User: The target is a lysozyme from a Gammaproteobacteria bacterium: MNTDTFNEMTQEIKADEGVINEVYLDHLGLPTVGIGHLIREDDPENGLAVGTKIDSERVHELFEADLYTCVAETKLLYPQFEELPAEAQKILCNMMFNMGRPRLSRFHKMKKAVDSSDWTEAANQMLDSKWAKQVPNRANRLIERMKNIQT
The starting nanobody is: QVQLQESGGGLVQAGGSLRLSCTASGRTLRNYAEGWFRQAPGKEREFVATVVALIGLIDYADSVKGRFTISRDNAKNTVYLQMNSLKPEDTAVYYCAAGKLLEGFRRGKNNYWGQGTQVTVSS

Predicted structure:
């Protein structure tokens, strides 16, 4: 992934997640902080009450570490990641950031479509998902972008 | 704590090549932005190249694109700068740097710094 694509992906994910400089609950009721960071047991934020303020520099640190993990895990699921169109790279990383590797790894038909450069079918499989129902605005934007990838 | 040790600087004729090395100690830097900066006499320190090994991200300053190559040996915790087709204007002290964040790294924000190694390119 080149630097321009990484920077574009970063801004898109930040916009989709929003920035909340305190501990909050996500749409599933899970403890979260900053820019969509699910609080892990080994995080210093673990056990903090909802509404606890978190320094903005810490929020940014968590976000960039999560972006690095997101790209690395997407490359594990898609070994050809570096050969994909930049648009596909950004869409897959956005989905990875949103749902994590366990959930994204279950998109077997989407993966088969991406591996075959069948962007229309990939978009169809994104639409045919529980994820698309849970986050319809985000999903519809990414689905439209996926089907419009020029080959 | 991160400590950075540069090596490989020296005197070379224009058109020549040098390979700089930077070995990190204290922790593994795969998930850091790592790279090289340089400072010519009377000038501000400028960005040269970066790598984020965990994600395979590489970037260069425009002035060195096509001539310099950054790489990393994860087993040795070492970053290399292969400098080819050297010009007199490449003469500078070269600094290894590492930062937790890619944001701000290019501007030198919150970086760990090596002590620098002199590169001199003669005509």
């Amino acid at each position: 992934m080149n630097t321009d694509t990484f920077n574009e992906m970063t801004q898109e994910i930040k916009a989709d997640e929003g920035v909340i400089n305190e501990v909050y609950l996500d749409h599933l009721g899970l403890p979260t902080v900053g820019i969509g960071h699910l609080i892990r047991e080994d995080d210093p934020e673990n056990g903090l009450a909802v509404g606890t303020k978190i320094d903005s520099e810490r929020v940014h640190e968590l976000f960039e570490a999560d972006l690095y993990t997101c790209v690395a895990e997407t490359k594990l699921l898609y070994p050809q990641f570096e050969e994909l169109p930049a648009e596909a790279q950004k869409i897959l990383c956005n989905m990875m950031f949103n749902m994590g590797r366990p959930r994204l790894s279950r998109f077997h038909k989407m993966k088969k479509a991406v591996d075959s450069s069948d962007w229309t079918e990939a978009a169809n499989q994104m639409l045919d998902s529980k994820w698309a129902k849970q986050v319809p605005n985000r999903a519809n934007r990414l689905i439209e972008r996926m089907k419009n990838i020029q080959t | 704590q991160v400590q950075l040790q540069e090596s490989g600087g020296g005197l070379v004729q224009a058109g020549g090549s040098l390979r700089l090395s930077c070995t990190a100690s204290g922790r593994t830097l795969r998930n850091y932005a790592e790279g090289w900066f340089r400072q010519a006499p009377g000038k501000e320190r400028e960005f040269v190249a970066t790598v984020v090994a965990l994600i395979g991200l590489i970037d260069y300053a425009d002035s060195v694109k096509g001539r310099f190559t950054i790489s990393r040996d994860n087993a040795k915790n070492t970053v290399y700068l292969q400098m080819n087709s050297l010009k007199p204007e490449d003469t500078a002290v070269y600094y290894c740097a590492a930062g937790k964040l890619l944001e701000g790294f290019r501007r030198g924000k919150n970086n760990y710094w090596g002590q620098g190694t002199q590169v001199t390119v003669s005509s």
How does it sit?

Reply: All structures and binding effects here are computed, not measured. Numbering runs sequentially along each chain. The binder's CDR2 covers a hydrophobic patch: Val52, Leu54, Ile55 and Leu57 together contact the target's Phe6, Tyr68, Val71 and Ala72. CDR3 lies along an acidic helix face, where Lys100 forms a salt bridge with the target's Glu61, and Leu101, Leu102 and Glu103 meet Glu64.

User: Could L54F+E103D weaken the interaction with the target?

Reply: Yes, it likely weakens it greatly, and no reliable pose emerges. The binder's Leu54 rests on Tyr68 and Ala72, while Glu103 lies against His60. A bulkier ring or a shorter acid might spoil those fits.

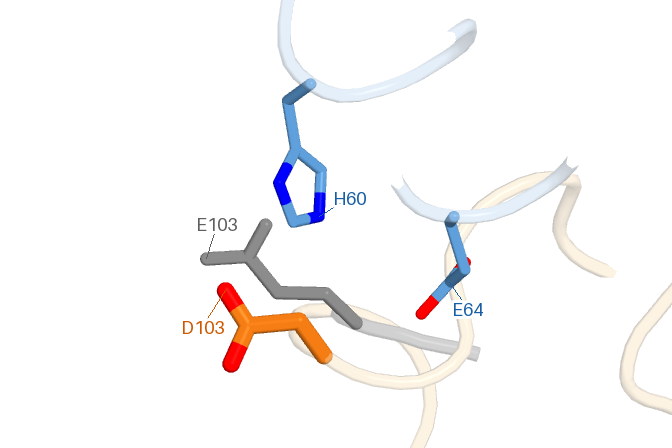
E103D near His60 and Glu64, with the old side chain gray, the new one orange and target residues blue. Each close-up shows one of several predicted models, with close polar atoms joined by dashes; the text follows the consensus of the predictions, so the two can differ.

User: Does L57I+L101Y retain, exceed or fall short of the starting design's binding?

Reply: It is predicted to fall far short, with no convincing placement. The binder's Leu57 contacts Phe6, and Leu101 lies against Glu61 and Glu64, where tyrosine may be too large.

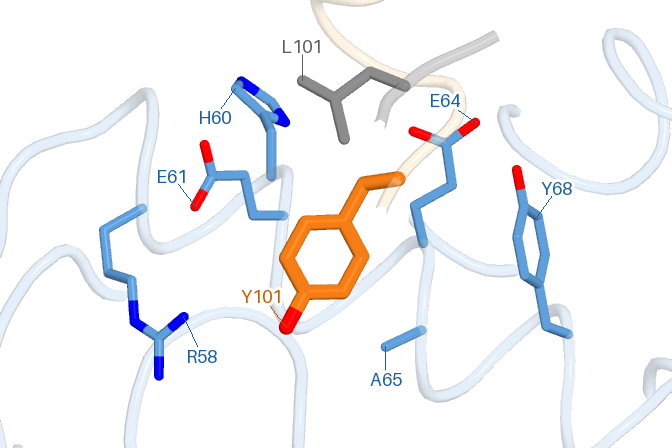
L101Y beside the target's Glu61, Glu64 and Tyr68.

User: Is L102V+E103D an upgrade?

Reply: No, a large predicted downgrade, leaving the pose uncertain. The binder's Leu102 touches Phe6, and its backbone hydrogen-bonds to Glu64 and Tyr68. Shortening both it and its neighbour may unsettle that anchor.

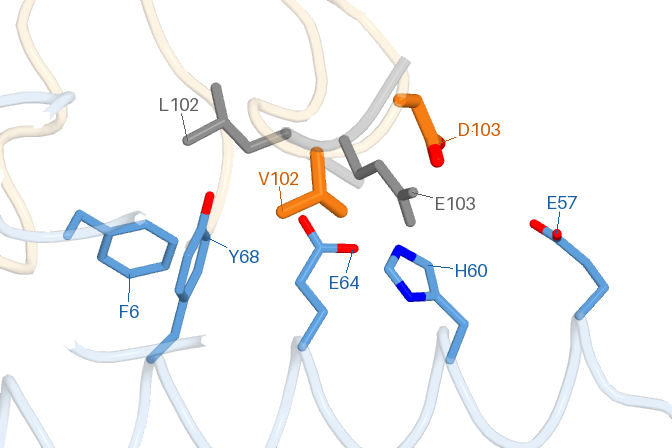
L102V+E103D near the target's Phe6, His60, Glu64 and Tyr68.

User: How does L101T+L102I alter the way the binder recognises the target?

Reply: Modelled recognition improves, and this becomes the running best. The binder's Ile102 keeps leucine's contacts and adds packing on Tyr68. Thr101 holds Glu64 but leaves Glu61, and Glu103 loses its backbone bond to Glu64. The extra hydrophobic contact may outweigh these losses, though neither edit is tested alone.

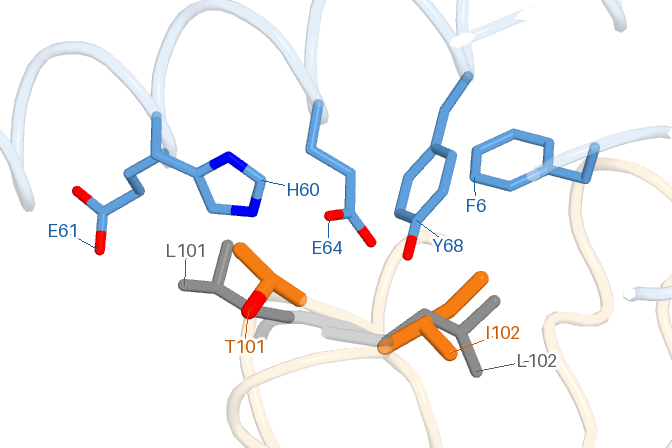
L101T+L102I with the target's Phe6, Glu61, Glu64 and Tyr68.

User: By your best estimate, does I55V+I102V strengthen, weaken or preserve binding?

Reply: It weakens it sharply, by this estimate, and yields no dependable pose. The binder's Ile55 nestles against Phe6, Tyr68 and Val71, and Ile102 against Phe6 and Tyr68. Each valine removes a carbon, plausibly loosening the same patch from both loops.

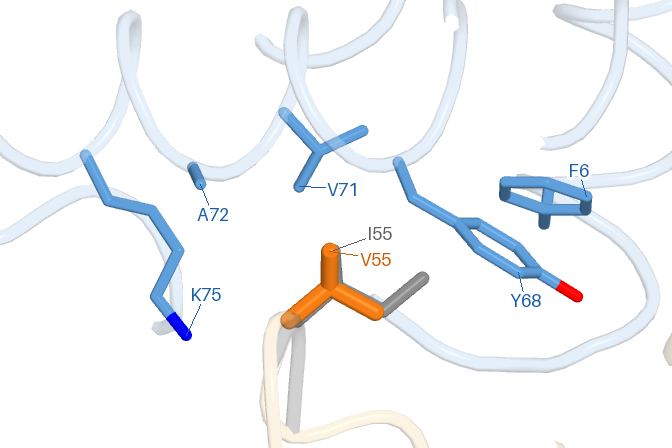
I55V beside the target's Phe6, Tyr68 and Val71.

User: Could T101Y+K109H weaken the interaction?

Reply: Yes, a severe weakening is predicted, with the docking unresolved. The binder's Thr101 sits against Glu64, whereas Lys109 only grazes Glu57. Tyr101 again falls under suspicion, although histidine also gives up most of a positive charge near an acid.

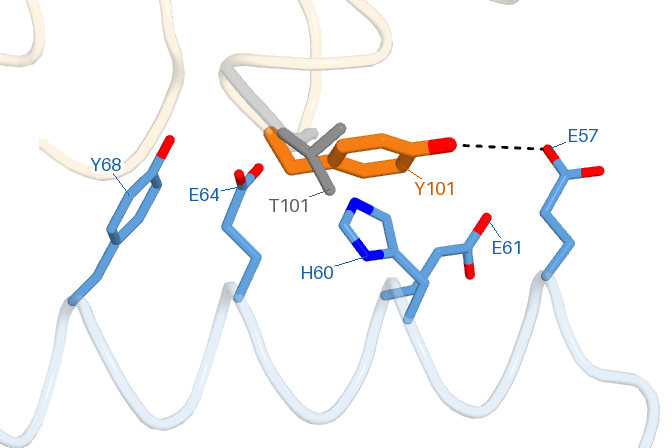
T101Y near the target's His60, Glu61 and Glu64.

User: Does L57E+T101I retain, exceed or fall short of the running best's binding?

Reply: It falls far short in the prediction, without a trustworthy pose. Glutamate puts a charge where the binder's Leu57 meets the nonpolar Phe6, and isoleucine removes Thr101's hydroxyl beside Glu64. Either could hurt.

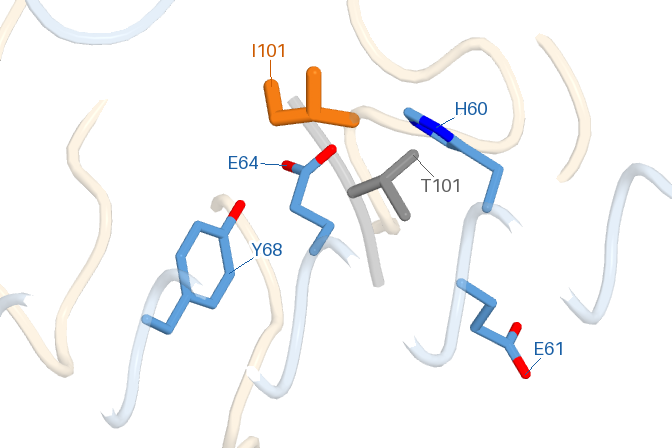
T101I laid onto the earlier design's pose, near the target's Glu61, Glu64 and Tyr68.

User: Is I55V+G56R an upgrade?

Reply: No, a steep computed downgrade, with no settled binding mode. Besides trimming the binder's Ile55, it replaces Gly56, which brushes the target's Lys75. Arginine there could bring crowding and charge repulsion.

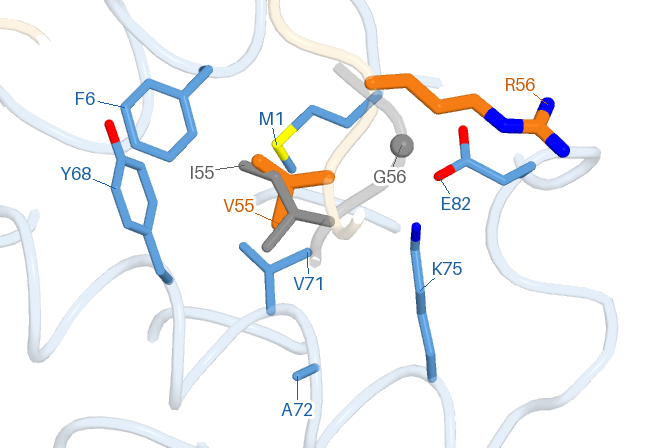
I55V+G56R near the target's Phe6, Tyr68, Val71 and Lys75.

User: How does K100N+I102M alter recognition?

Reply: Predicted recognition improves greatly, making this the running best. The binder's Asn100 replaces the salt bridge to Glu61 with a hydrogen bond. Met102 keeps the backbone bonds to Glu64 and Tyr68 but loses isoleucine's packing on Phe6 and Tyr68.

Elsewhere, Ile55 gains Ala72, Leu57 gains Tyr68, and Ile58's backbone bonds to the target's Thr3, while Asp59 releases Thr3 and Asn110 releases Glu57. The local contacts hardly explain the gain, so a better seating of CDR2 may be responsible. Neither edit can be credited separately.

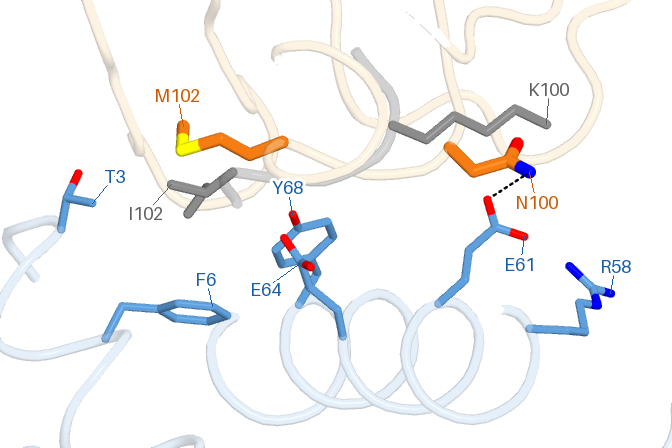
K100N+I102M with the target's Phe6, Glu61, Glu64 and Tyr68.

User: What is your estimate for L54P+L57F: stronger, weaker or preserved binding?

Reply: Much weaker, by this estimate, and the binder cannot be placed reliably. Its Leu54 covers Tyr68 and Ala72, and Leu57 covers Phe6 and Tyr68. Proline may distort the loop, and phenylalanine may overfill the space.

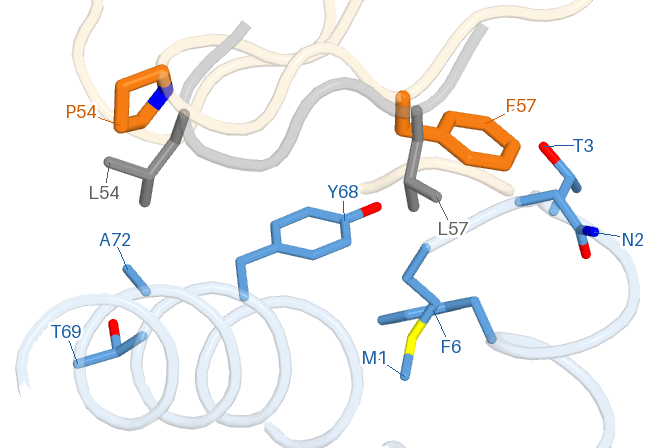
L54P+L57F laid onto the earlier design's pose, near the target's Phe6, Tyr68 and Ala72.

User: Could I58Y+T101N weaken the interaction?

Reply: Yes, it likely does. The binder's Tyr58 keeps the backbone bond to Thr3, and Asn101 touches Glu61, Glu64 and Tyr68, just as Thr101 does in the running best. However, Leu57 loses Tyr68, and Glu103 loses the backbone bond to Glu64 that it had regained. The cost seems to fall on neighbouring residues.

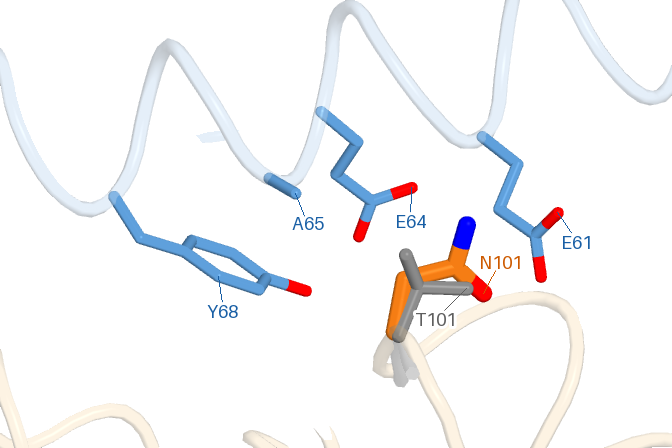
T101N against the target's Glu61, Glu64 and Tyr68.

User: Does V52R+N100H retain, exceed or fall short of the running best's binding?

Reply: It is expected to fall far short, and no clear pose forms. A long, charged arginine replaces the binder's compact Val52 against Tyr68, and histidine may not reproduce Asn100's hydrogen bond to Glu61.

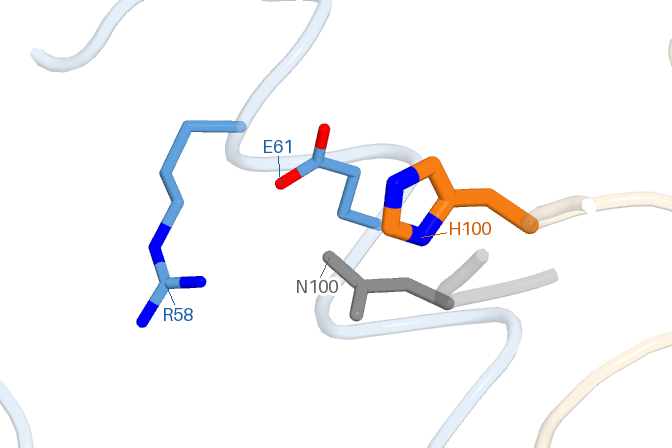
N100H near the target's Arg58 and Glu61.

User: Is R30Y+I55V an upgrade?

Reply: No, a large predicted downgrade. The binder's Arg30, in CDR1, forms a salt bridge with Asp42 despite lying near the like-charged Arg40; Tyr30 instead hydrogen-bonds to Lys75. Val55 keeps Phe6, Tyr68 and Val71 but loses Ala72 and its backbone bond to Lys75.

The binder appears to shift. Leu54 bonds to Lys75, Leu57 touches Thr3 and Lys109 pairs with Glu61, but Ile58 releases Thr3, and Asn100 and Thr101 stop packing on Glu61. The new contacts apparently do not compensate.

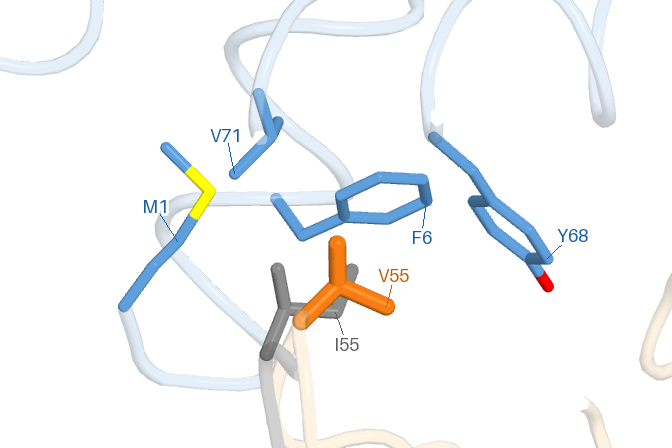
I55V, with the old binder laid onto the new pose, near the target's Phe6, Tyr68 and Val71.

User: How does L29V+Y32I alter recognition?

Reply: Modelled recognition worsens. The binder's Leu29 only skims Asp42, and Val29 makes no lasting contact. Tyr32 spans Ala65 and Tyr68, while Ile32 reaches just Tyr68, suggesting that the ring's breadth is useful.

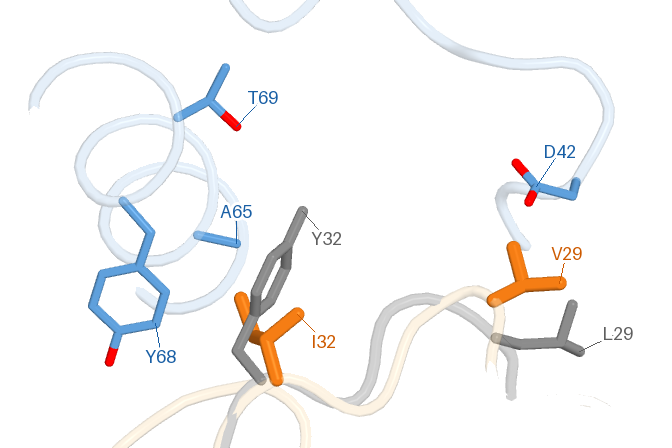
L29V+Y32I near the target's Asp42, Ala65 and Tyr68.

User: By your estimate, does I55L+T101Y strengthen, weaken or preserve binding?

Reply: It weakens it greatly, by this estimate, with no credible pose. Leucine moves the branch point of the binder's Ile55, which fits against Phe6, Tyr68, Val71 and Ala72. Tyrosine may again crowd Thr101's place against Glu61, Glu64 and Tyr68, so leucine's own effect is unclear.

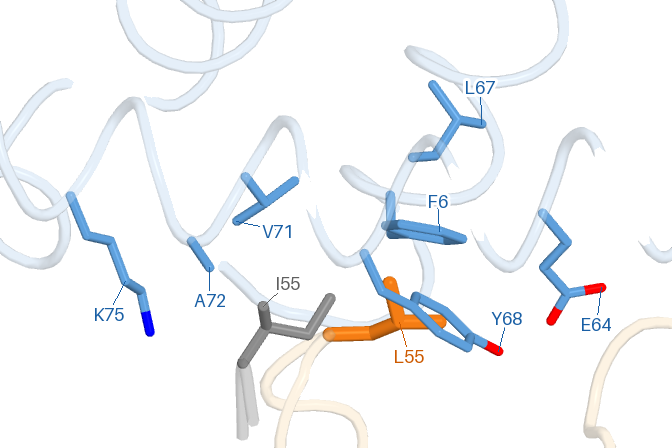
I55L laid onto the earlier design's pose, near the target's Phe6, Tyr68, Val71 and Ala72.

User: Which design is best overall?

Reply: The one carrying K100N+L101T+L102M relative to the start, which has a confidently modelled interface and far better predicted binding: QVQLQESGGGLVQAGGSLRLSCTASGRTLRNYAEGWFRQAPGKEREFVATVVALIGLIDYADSVKGRFTISRDNAKNTVYLQMNSLKPEDTAVYYCAAGNTMEGFRRGKNNYWGQGTQVTVSS

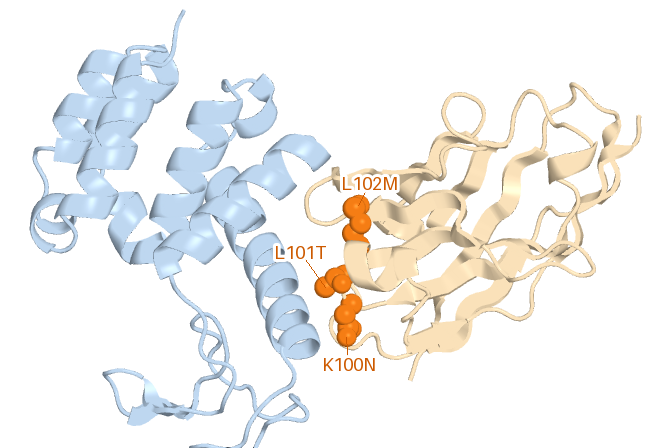
The final complex, with the target pale blue, the binder pale orange and side chains that differ from the start as orange spheres.

User: What does this target want from a binder?

Reply: The predictions favor nonpolar side chains over the target's Phe6, Tyr68, Val71 and Ala72, supplied by the binder's Val52, Leu54, Ile55 and Leu57, with the aromatic Tyr32 alongside. Along the acidic helix, they favor compact polar residues at binder positions 100 and 101, with Asn100 bonding to Glu61, followed by Met102 and Glu103, whose backbones bond to Glu64. At the edges, the binder's Arg30 pairs with Asp42, and Arg107 and Lys109 with Glu57.

They disfavor Val55, Tyr101, Val102 and Asp103 in the binder, each of which fares poorly with different partners, and more tentatively added charge or bulk in CDR2. Because every edit comes paired, these are patterns rather than isolated effects.